Designing a nanobody against a helical site on a Hyphomicrobiales endonuclease domain

The site posed a problem of mixed chemistry. Its helices set alanine, isoleucine and tyrosine side chains among arginines and glutamates, so a binder had to cover nonpolar surface while leaving nearby charges either paired or in water. The target was an endonuclease domain-containing protein from Hyphomicrobiales, and the binder was a nanobody. Every structure and binding result here came from computation, and none from measurement.

Target sequence: MRGLRVLEIRRARELRRLSPAAERILWSRLKSRGLQGAKFVRSEPIGPYFADFACRAAKLVVEIDGETHSSDEEIAHDRRRSAFLQTQGYRVLRFANAQIYENVEAVLDEIAQALTESSGKAD

Starting nanobody: QVQLQESGGGLVQPGGSLRLSCAASGTPISDLIIGWYRQAPGKERELVASIFDGGKTYYAESVEGRFTISRDNVKNTLYLQMNSLKPEDTAMYYCRDYLTNSWGQGTQVTVSS

The two are predicted to dock like this:
Amino acid sequence: MRGLRVLEIRRARELRRLSPAAERILWSRLKSRGLQGAKFVRSEPIGPYFADFACRAAKLVVEIDGETHSSDEEIAHDRRRSAFLQTQGYRVLRFANAQIYENVEAVLDEIAQALTESSGKAD
Amino acid sequence: QVQLQESGGGLVQPGGSLRLSCAASGTPISDLIIGWYRQAPGKERELVASIFDGGKTYYAESVEGRFTISRDNVKNTLYLQMNSLKPEDTAMYYCRDYLTNSWGQGTQVTVSS
């Protein structure tokens, strides 16, 4: 029985990680320093976790949350992940798939604002 | 780059139906993440429906159950079947490829008695 629960959890995570349309849409705008010249890397390892997109220079992580949930276990894992990234100095922005499908420009504006806030503190 | 051309708009009575087409060229439509947006006078452009690689679809709440997005890979054409049309569906309708951020020129839909 434990193996079936593990497989269901892995499958939910795989579907979330394999929500490729939202990830591809956002990456098409972040790649090649396409947003304010910032270098984003996909699937960036930070400790035991992989960030969907990270800009190390700005200490900014961008995560796309799939439409899956939402079990208590998944929620707890997401909280531990966010807490760890914050202890490493990263600001984490999270966006739903729907935000990207409906208005990726607003998503990019929010990311750009976060990039500006990171560099503006040095000025 | 991909080029997109919408057609099929027109004047229709409330409760009527209309089918929009978006002909794509330059890239196979099966390789696109592509969808329909609309813009009513004085309003911001809003998503209507999208079809993703692998065929998964997404609809705005205001049109779900009334509109159907589809594509024909042989004709390289995206479609929007619009049923049970309402005056609030009156807008210029655009198709868009998300990955290149390419837009068509639009086709007008007017729902009026």
């Amino acid at each position: 029985m434990r193996g079936l629960r593990v497989l269901e959890i892995r499958r939910a995570r795989e579907l979330r990680r394999l929500s490729p349309a939202a990830e591809r849409i956002l990456w098409s705008r972040l790649k090649s320093r396409g947003l304010q010249g910032a270098k984003f890397v996909r699937s960036e390892p930070i400790g035991p976790y992989f960030a969907d997109f990270a800009c190390r220079a700005a200490k900014l992580v961008v995560e796309i949350d799939g439409e899956t949930h939402s079990s208590d276990e998944e929620i707890a894992h997401d909280r531990r992940r966010s807490a760890f990234l914050q202890t490493q100095g990263y600001r984490v922005l999270r966006f739903a798939n729907a935000q990207i499908y409906e208005n990726v420009e607003a998503v990019l504006d929010e990311i750009a604002q976060a990039l500006t806030e990171s560099s503006g503190k040095a000025d | 780059q991909v080029q997109l051309q919408e057609s099929g708009g027109g004047l229709v009575q409330p409760g009527g139906s209309l089918r929009l087409s978006c002909a794509a060229s330059g890239t196979p439509i099966s390789d696109l993440i592509i969808g329909w947006y609309r813009q009513a006078p004085g309003k911001e452009r809003e998503l209507v429906a999208s079809i993703f690689d692998g065929g998964k679809t997404y609809y705005a709440e205001s049109v779900e159950g009334r509109f159907t997005i589809s594509r024909d890979n042989v004709k390289n054409t995206l479609y929007l079947q619009m049923n049970s049309l309402k005056p609030e569906d009156t807008a210029m309708y655009y198709c868009r490829d998300y990955l290149t951020n390419s837009w068509g020129q639009g086709t007008q839909v007017t729902v009026s008695s």

Numbering runs sequentially along each chain, without an antibody scheme. At the start, the nanobody's three CDR loops and two framework residues, Y37 and L47, met two helical stretches of the target, A21 to R29 and Y101 to E105. Each design was made from, and compared with, the best so far, called the incumbent.

The first design made I33→L in CDR1, and predicted binding was stronger. The isoleucine had rested on target A21 and I25, and leucine kept both while also reaching R24. Moving the branch one carbon outward probably fitted the same nonpolar bulk better against the helix. This design became the incumbent.

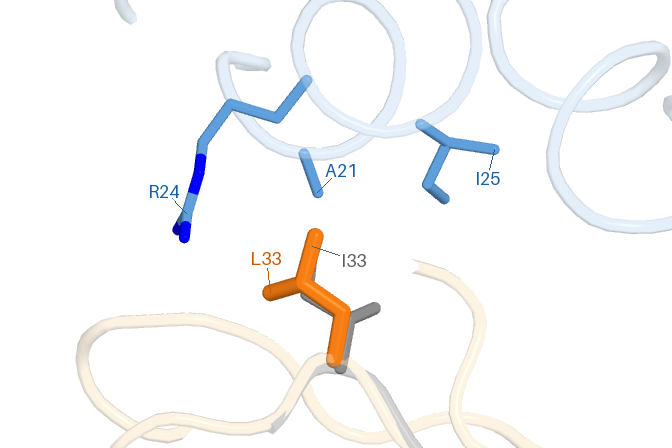
I33→L beside target A21, R24 and I25, with the old side chain gray, the new one orange and target residues blue. These views use one predicted model apiece and draw its polar contacts as dashes; the text follows the consensus of the predictions, so the two can differ.

Next came F52→Y in CDR2 with R96→P and L99→E in CDR3, and computed binding fell sharply. Binder F52 had lain against target A21 and Y101, R96 had formed a salt bridge with target E105, and L99 had leaned on target R24. The variant could not be placed reliably. Proline cannot make that bridge and the other changes add polarity, but the blame could not be divided.

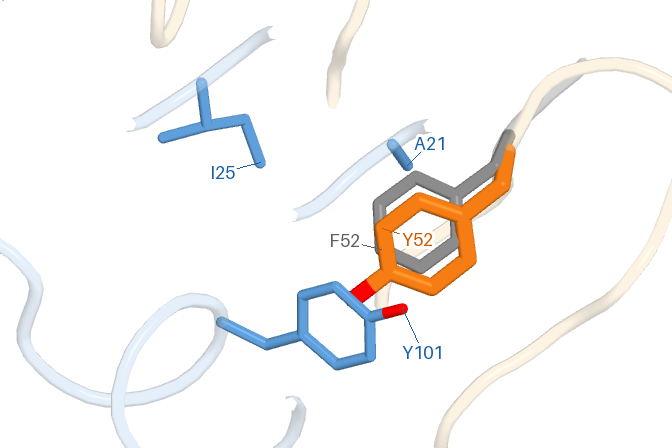
F52→Y, overlaid on the earlier pose, with target A21, I25 and Y101.

Y98→W in CDR3 came out far behind in the prediction. The binder's tyrosine had packed against target I25 and Y101 and hydrogen-bonded to the latter's backbone, tying into both helical stretches. Tryptophan gave no dependable binding mode, perhaps because its larger ring lacks the hydroxyl and fits differently.

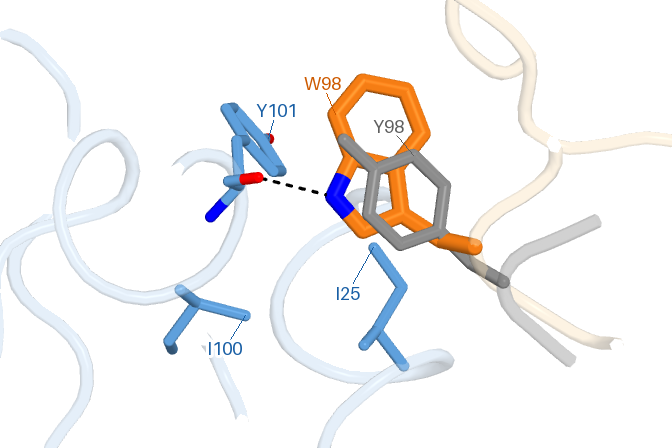
Y98→W with target I25, I100 and Y101.

With Y98→I, predicted binding was much weaker, and the docking was uncertain. Isoleucine is nonpolar enough for target I25, but it has neither a flat ring nor a side-chain hydrogen-bond donor, which suggested that hydrophobicity alone was insufficient.

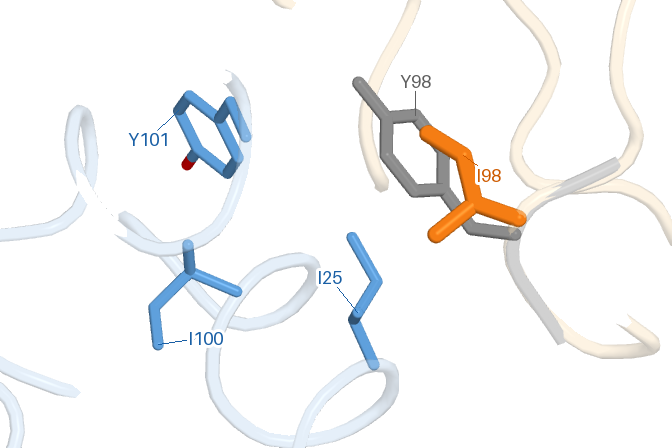
Y98→I on the earlier pose, near target I25, I100 and Y101.

The combination of D53→E in CDR2, R96→Q and L99→F was expected to hurt badly. Binder D53 had paired with target R24, and glutamate lengthened that acid. Glutamine removed the charge facing target E105, though also a like charge near target R29, while phenylalanine added bulk beside R24. With no trustworthy complex, no single cause stood out.

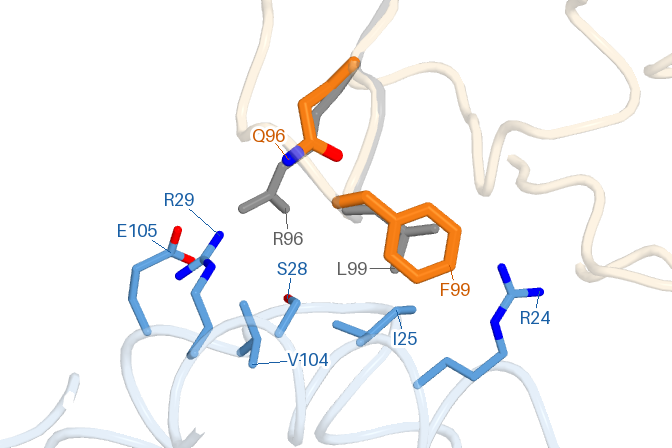
L99→F and R96→Q on the earlier pose, with target R24, R29 and E105.

L33→M, D53→S and R96→D together sent computed binding far down and left the nanobody's placement unresolved. The design replaced the branched side chain on target A21 and I25 and removed both salt bridges. An acid at binder position 96 might suit target R29 but repel E105, although that change was not tested alone.

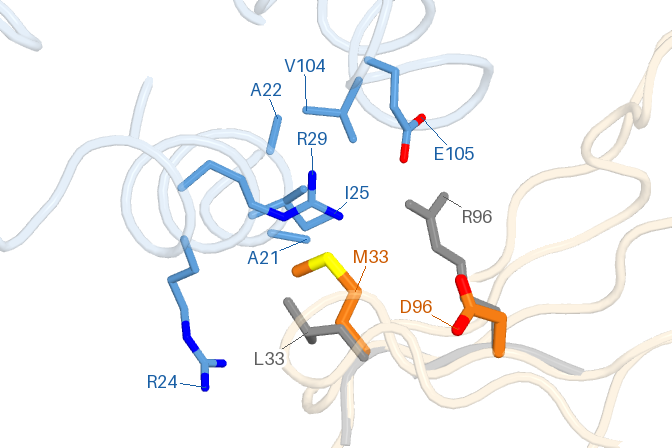
L33→M and R96→D on the earlier pose, with target A21, I25, R29 and E105.

L33→A was expected to weaken binding greatly. Leucine had spanned target A21, R24 and I25, and a lone methyl group presumably could not fill that space. No convincing arrangement of the two proteins emerged.

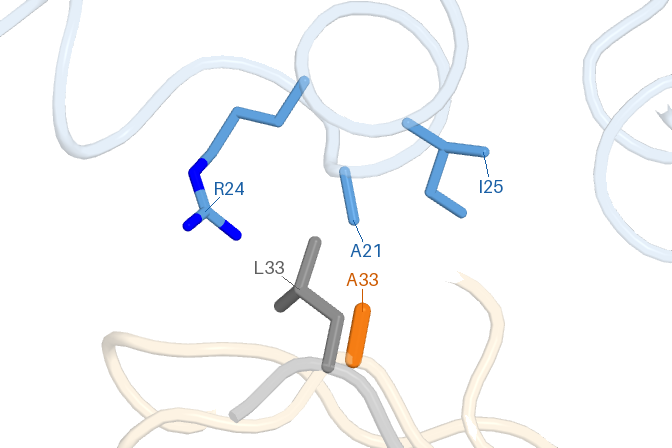
L33→A with target A21, R24 and I25.

D53→S, now by itself, fell far behind in the prediction, without a reliable pose. Serine can hydrogen-bond, but it cannot replace the aspartate's ionic pairing with target R24, so the missing charge was a plausible cause.

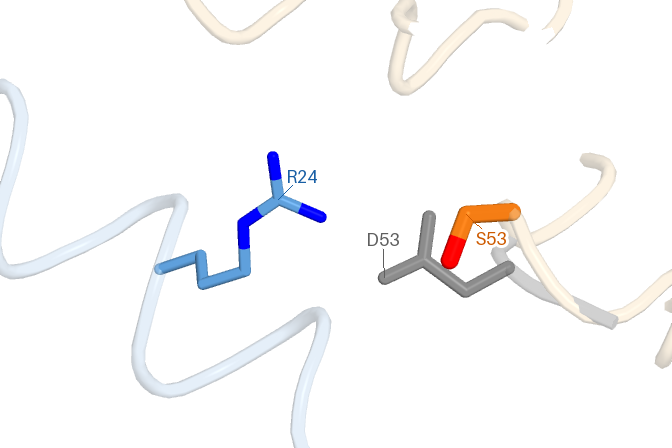
D53→S on the earlier pose, beside target R24.

For Y98→M, modelled binding dropped steeply and the complex was poorly defined. Methionine is long and flexible, yet it probably could not reproduce either the ring's packing on target I25 and Y101 or the bond to the target backbone.

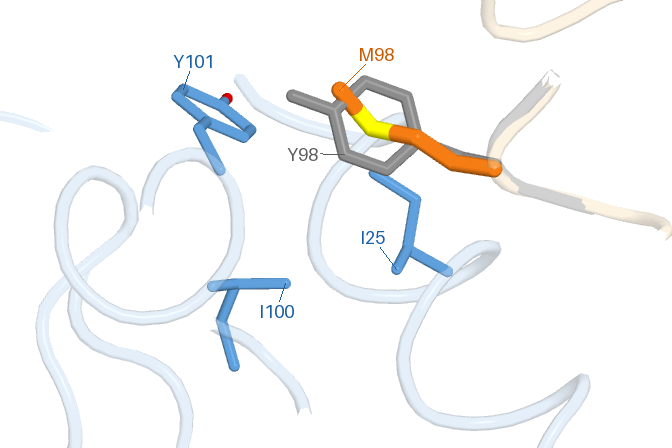
Y98→M on the earlier pose, with target I25, I100 and Y101.

L99→A made predicted binding much weaker. Leucine had packed against target R24, whereas alanine only grazed target S28 and R29. Elsewhere, binder F52 gained target I25 while binder L33 lost A21. An arginine's hydrocarbon stem is useful packing surface, and uncovering it may have shifted the wider interface.

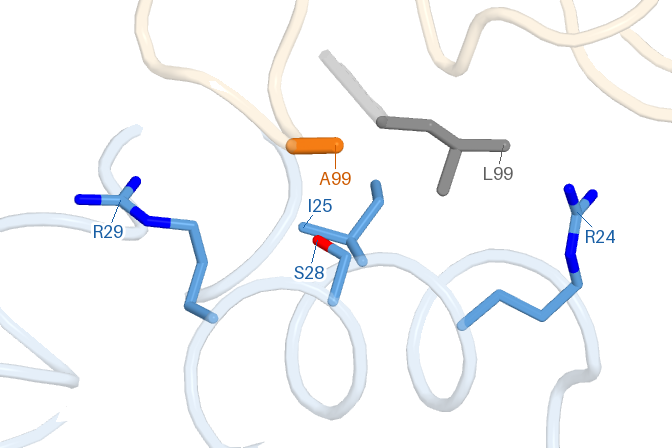
L99→A with target R24, I25, S28 and R29.

With F52→N, computed binding went down a long way, and no pose could be trusted. A small polar amide was probably a poor substitute for the ring that had covered the methyl of target A21 and the side of target Y101.

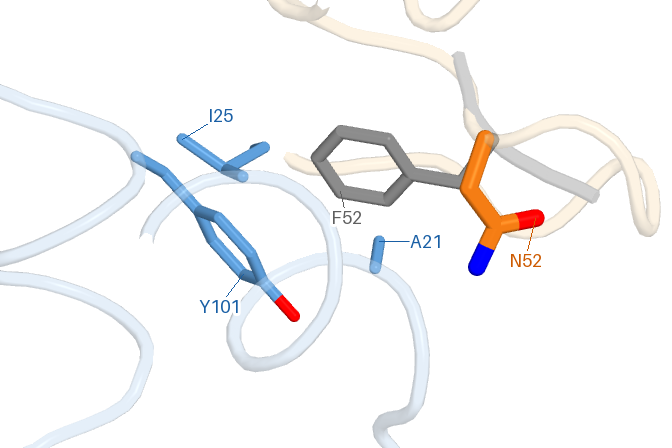
F52→N on the earlier pose, near target A21, I25 and Y101.

D53→Y, Y58→S and Y98→K jointly came out far behind in the prediction. They removed the partner of target R24, the CDR2 ring on target A98, Y101 and E102, and the CDR3 ring on target I25 and Y101. The variant found no clear placement, and any of these losses might have mattered.

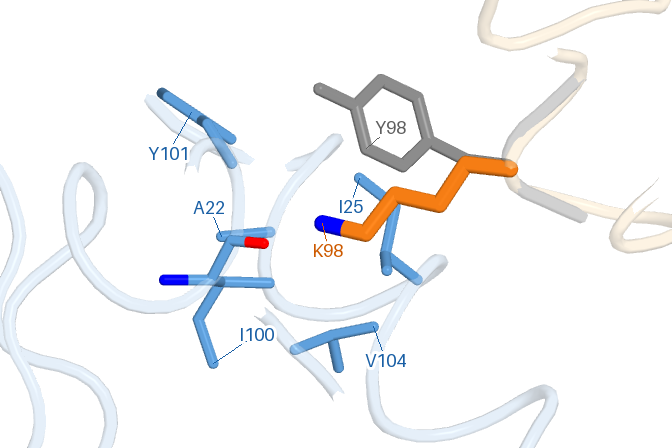
Y98→K on the earlier pose, with target I25, Y101 and V104.

F52→L sent computed binding up. Leucine kept the phenylalanine's contacts with target A21 and Y101, and the neighbouring binder D53 now packed on A21 too. The position apparently needed nonpolar bulk but no ring, and the smaller side chain may have let CDR2 settle closer. The new incumbent carried both L33 and L52.

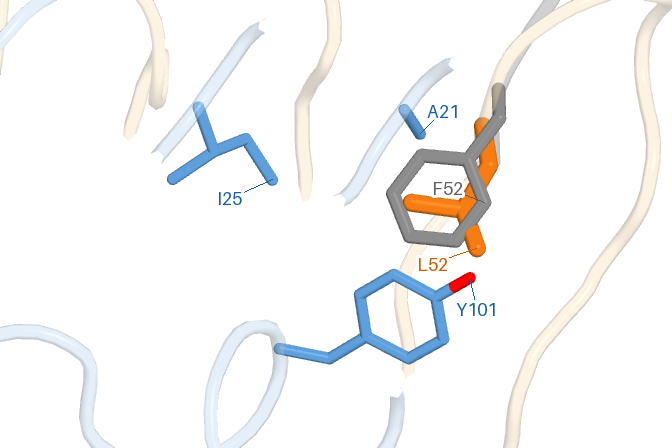
F52→L with target A21, I25 and Y101.

Y98→H was expected to hurt severely, and its binding mode was uncertain. Histidine offers a ring and a donor, but it is shorter and more polar than tyrosine. Like the other replacements, it probably could not both pack on target I25 and Y101 and reach the backbone.

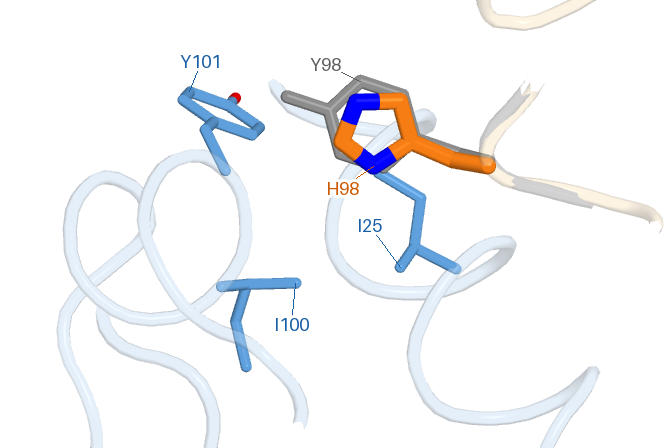
Y98→H on the earlier pose, with target I25, I100 and Y101.

After Y58→G, predicted binding was far weaker. The binder's tyrosine had covered target A98, Y101 and E102 and hydrogen-bonded to E102. Glycine offers no side chain and may also loosen the backbone, either of which could explain why no firm pose was found.

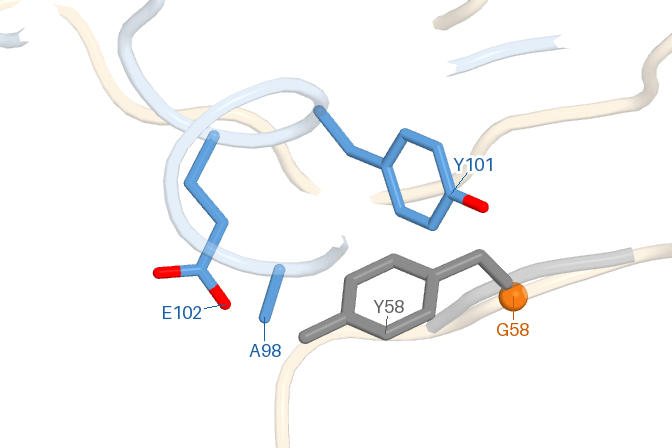
Y58→G on the earlier pose, with target A98, Y101 and E102.

D53→N lowered computed binding markedly and gave no credible complex. The aspartate had by then nestled against target P20, A21 and R24, still salt-bridged to R24. Asparagine has nearly the same shape, so this result, like that for serine, pointed to the carboxylate itself.

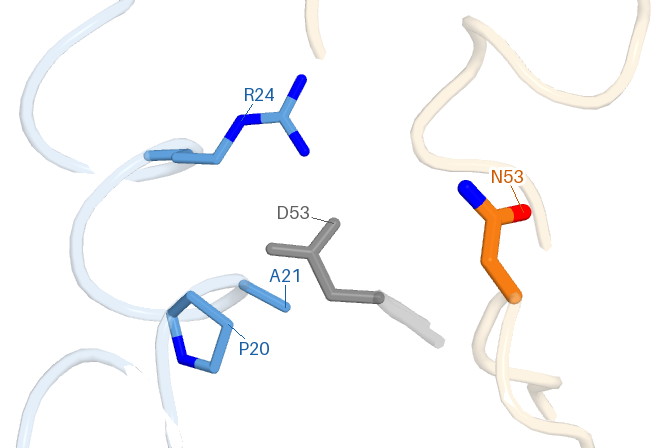
D53→N on the earlier pose, with target P20, A21 and R24.

I34→M in CDR1, with S50→V and L52→I in CDR2, came out ahead in the prediction. Binder position 34 made no consistent target contact before or after. Valine at 50 packed on target Y101 where serine had made no lasting contact, and isoleucine at 52 kept target A21 and Y101. Binder Y58 stopped packing on target E102 but retained its hydrogen bond. Extra nonpolar cover for Y101 was a reasonable explanation, though no change was isolated. All three passed into the incumbent.

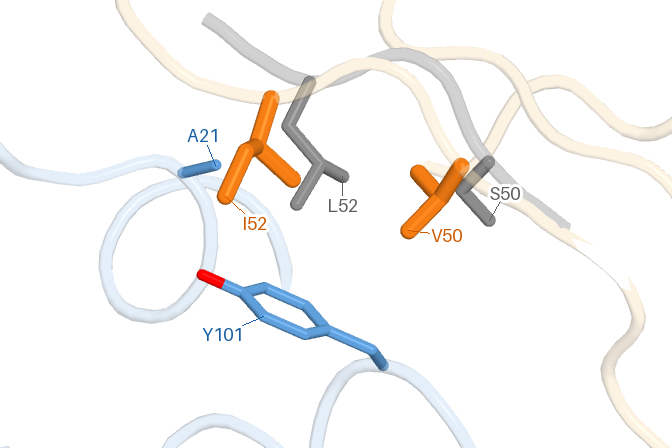
L52→I and S50→V with target A21 and Y101.

D31→S and L33→H in CDR1, together with L99→I, made predicted binding much weaker, with no well-defined pose. Binder D31 had only brushed target R24. Histidine brought polarity to the spot facing target A21 and I25, and isoleucine reshaped the side chain lying on R24. Their effects could not be separated.

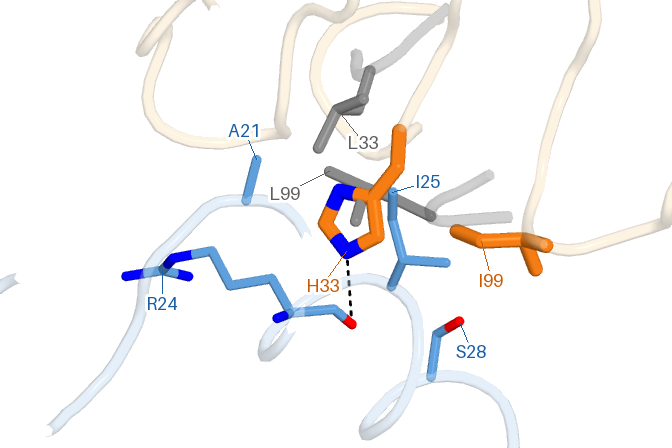
L33→H and L99→I with target A21, R24, I25 and S28.

The best design overall carried I33→L, I34→M, S50→V and F52→I. It came out far ahead of the start in the prediction, and its interface was modelled with confidence.

Final nanobody: QVQLQESGGGLVQPGGSLRLSCAASGTPISDLLMGWYRQAPGKERELVAVIIDGGKTYYAESVEGRFTISRDNVKNTLYLQMNSLKPEDTAMYYCRDYLTNSWGQGTQVTVSS

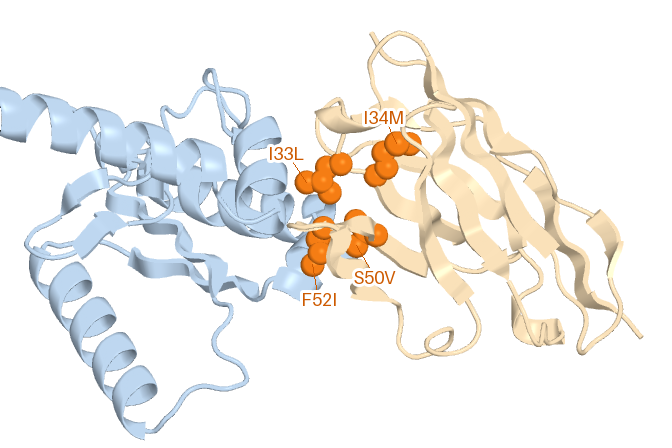
The final complex, with the target pale blue, the nanobody pale orange and the side chains that differ from the start as orange spheres.

For this target, the predictions favored close nonpolar packing around its A21, I25 and Y101. On the binder, that meant leucine at 33 and a branched aliphatic residue at 52, with valine at 50 a plausible addition. They favored keeping Y98, which accepted none of the replacements tried, and Y58 for its packing and its hydrogen bond to target E102. Leucine at 99 covered target R24. Aspartate was preferred at 53, although in the final model it packed on target P20 and A21 and bonded to the A21 backbone, so the earlier salt bridge may not explain all its value.

Binder R96 paired with target E105 despite nearby R29, but was never changed alone. Framework Y37, bonded to the backbone of target Y101, and L47, against target Y101 and E102, went untested. The predictions argued against trimming binder positions 33, 58 or 99 to tiny side chains, putting a small polar residue at 52, neutralizing 53, or replacing the tyrosine at 98.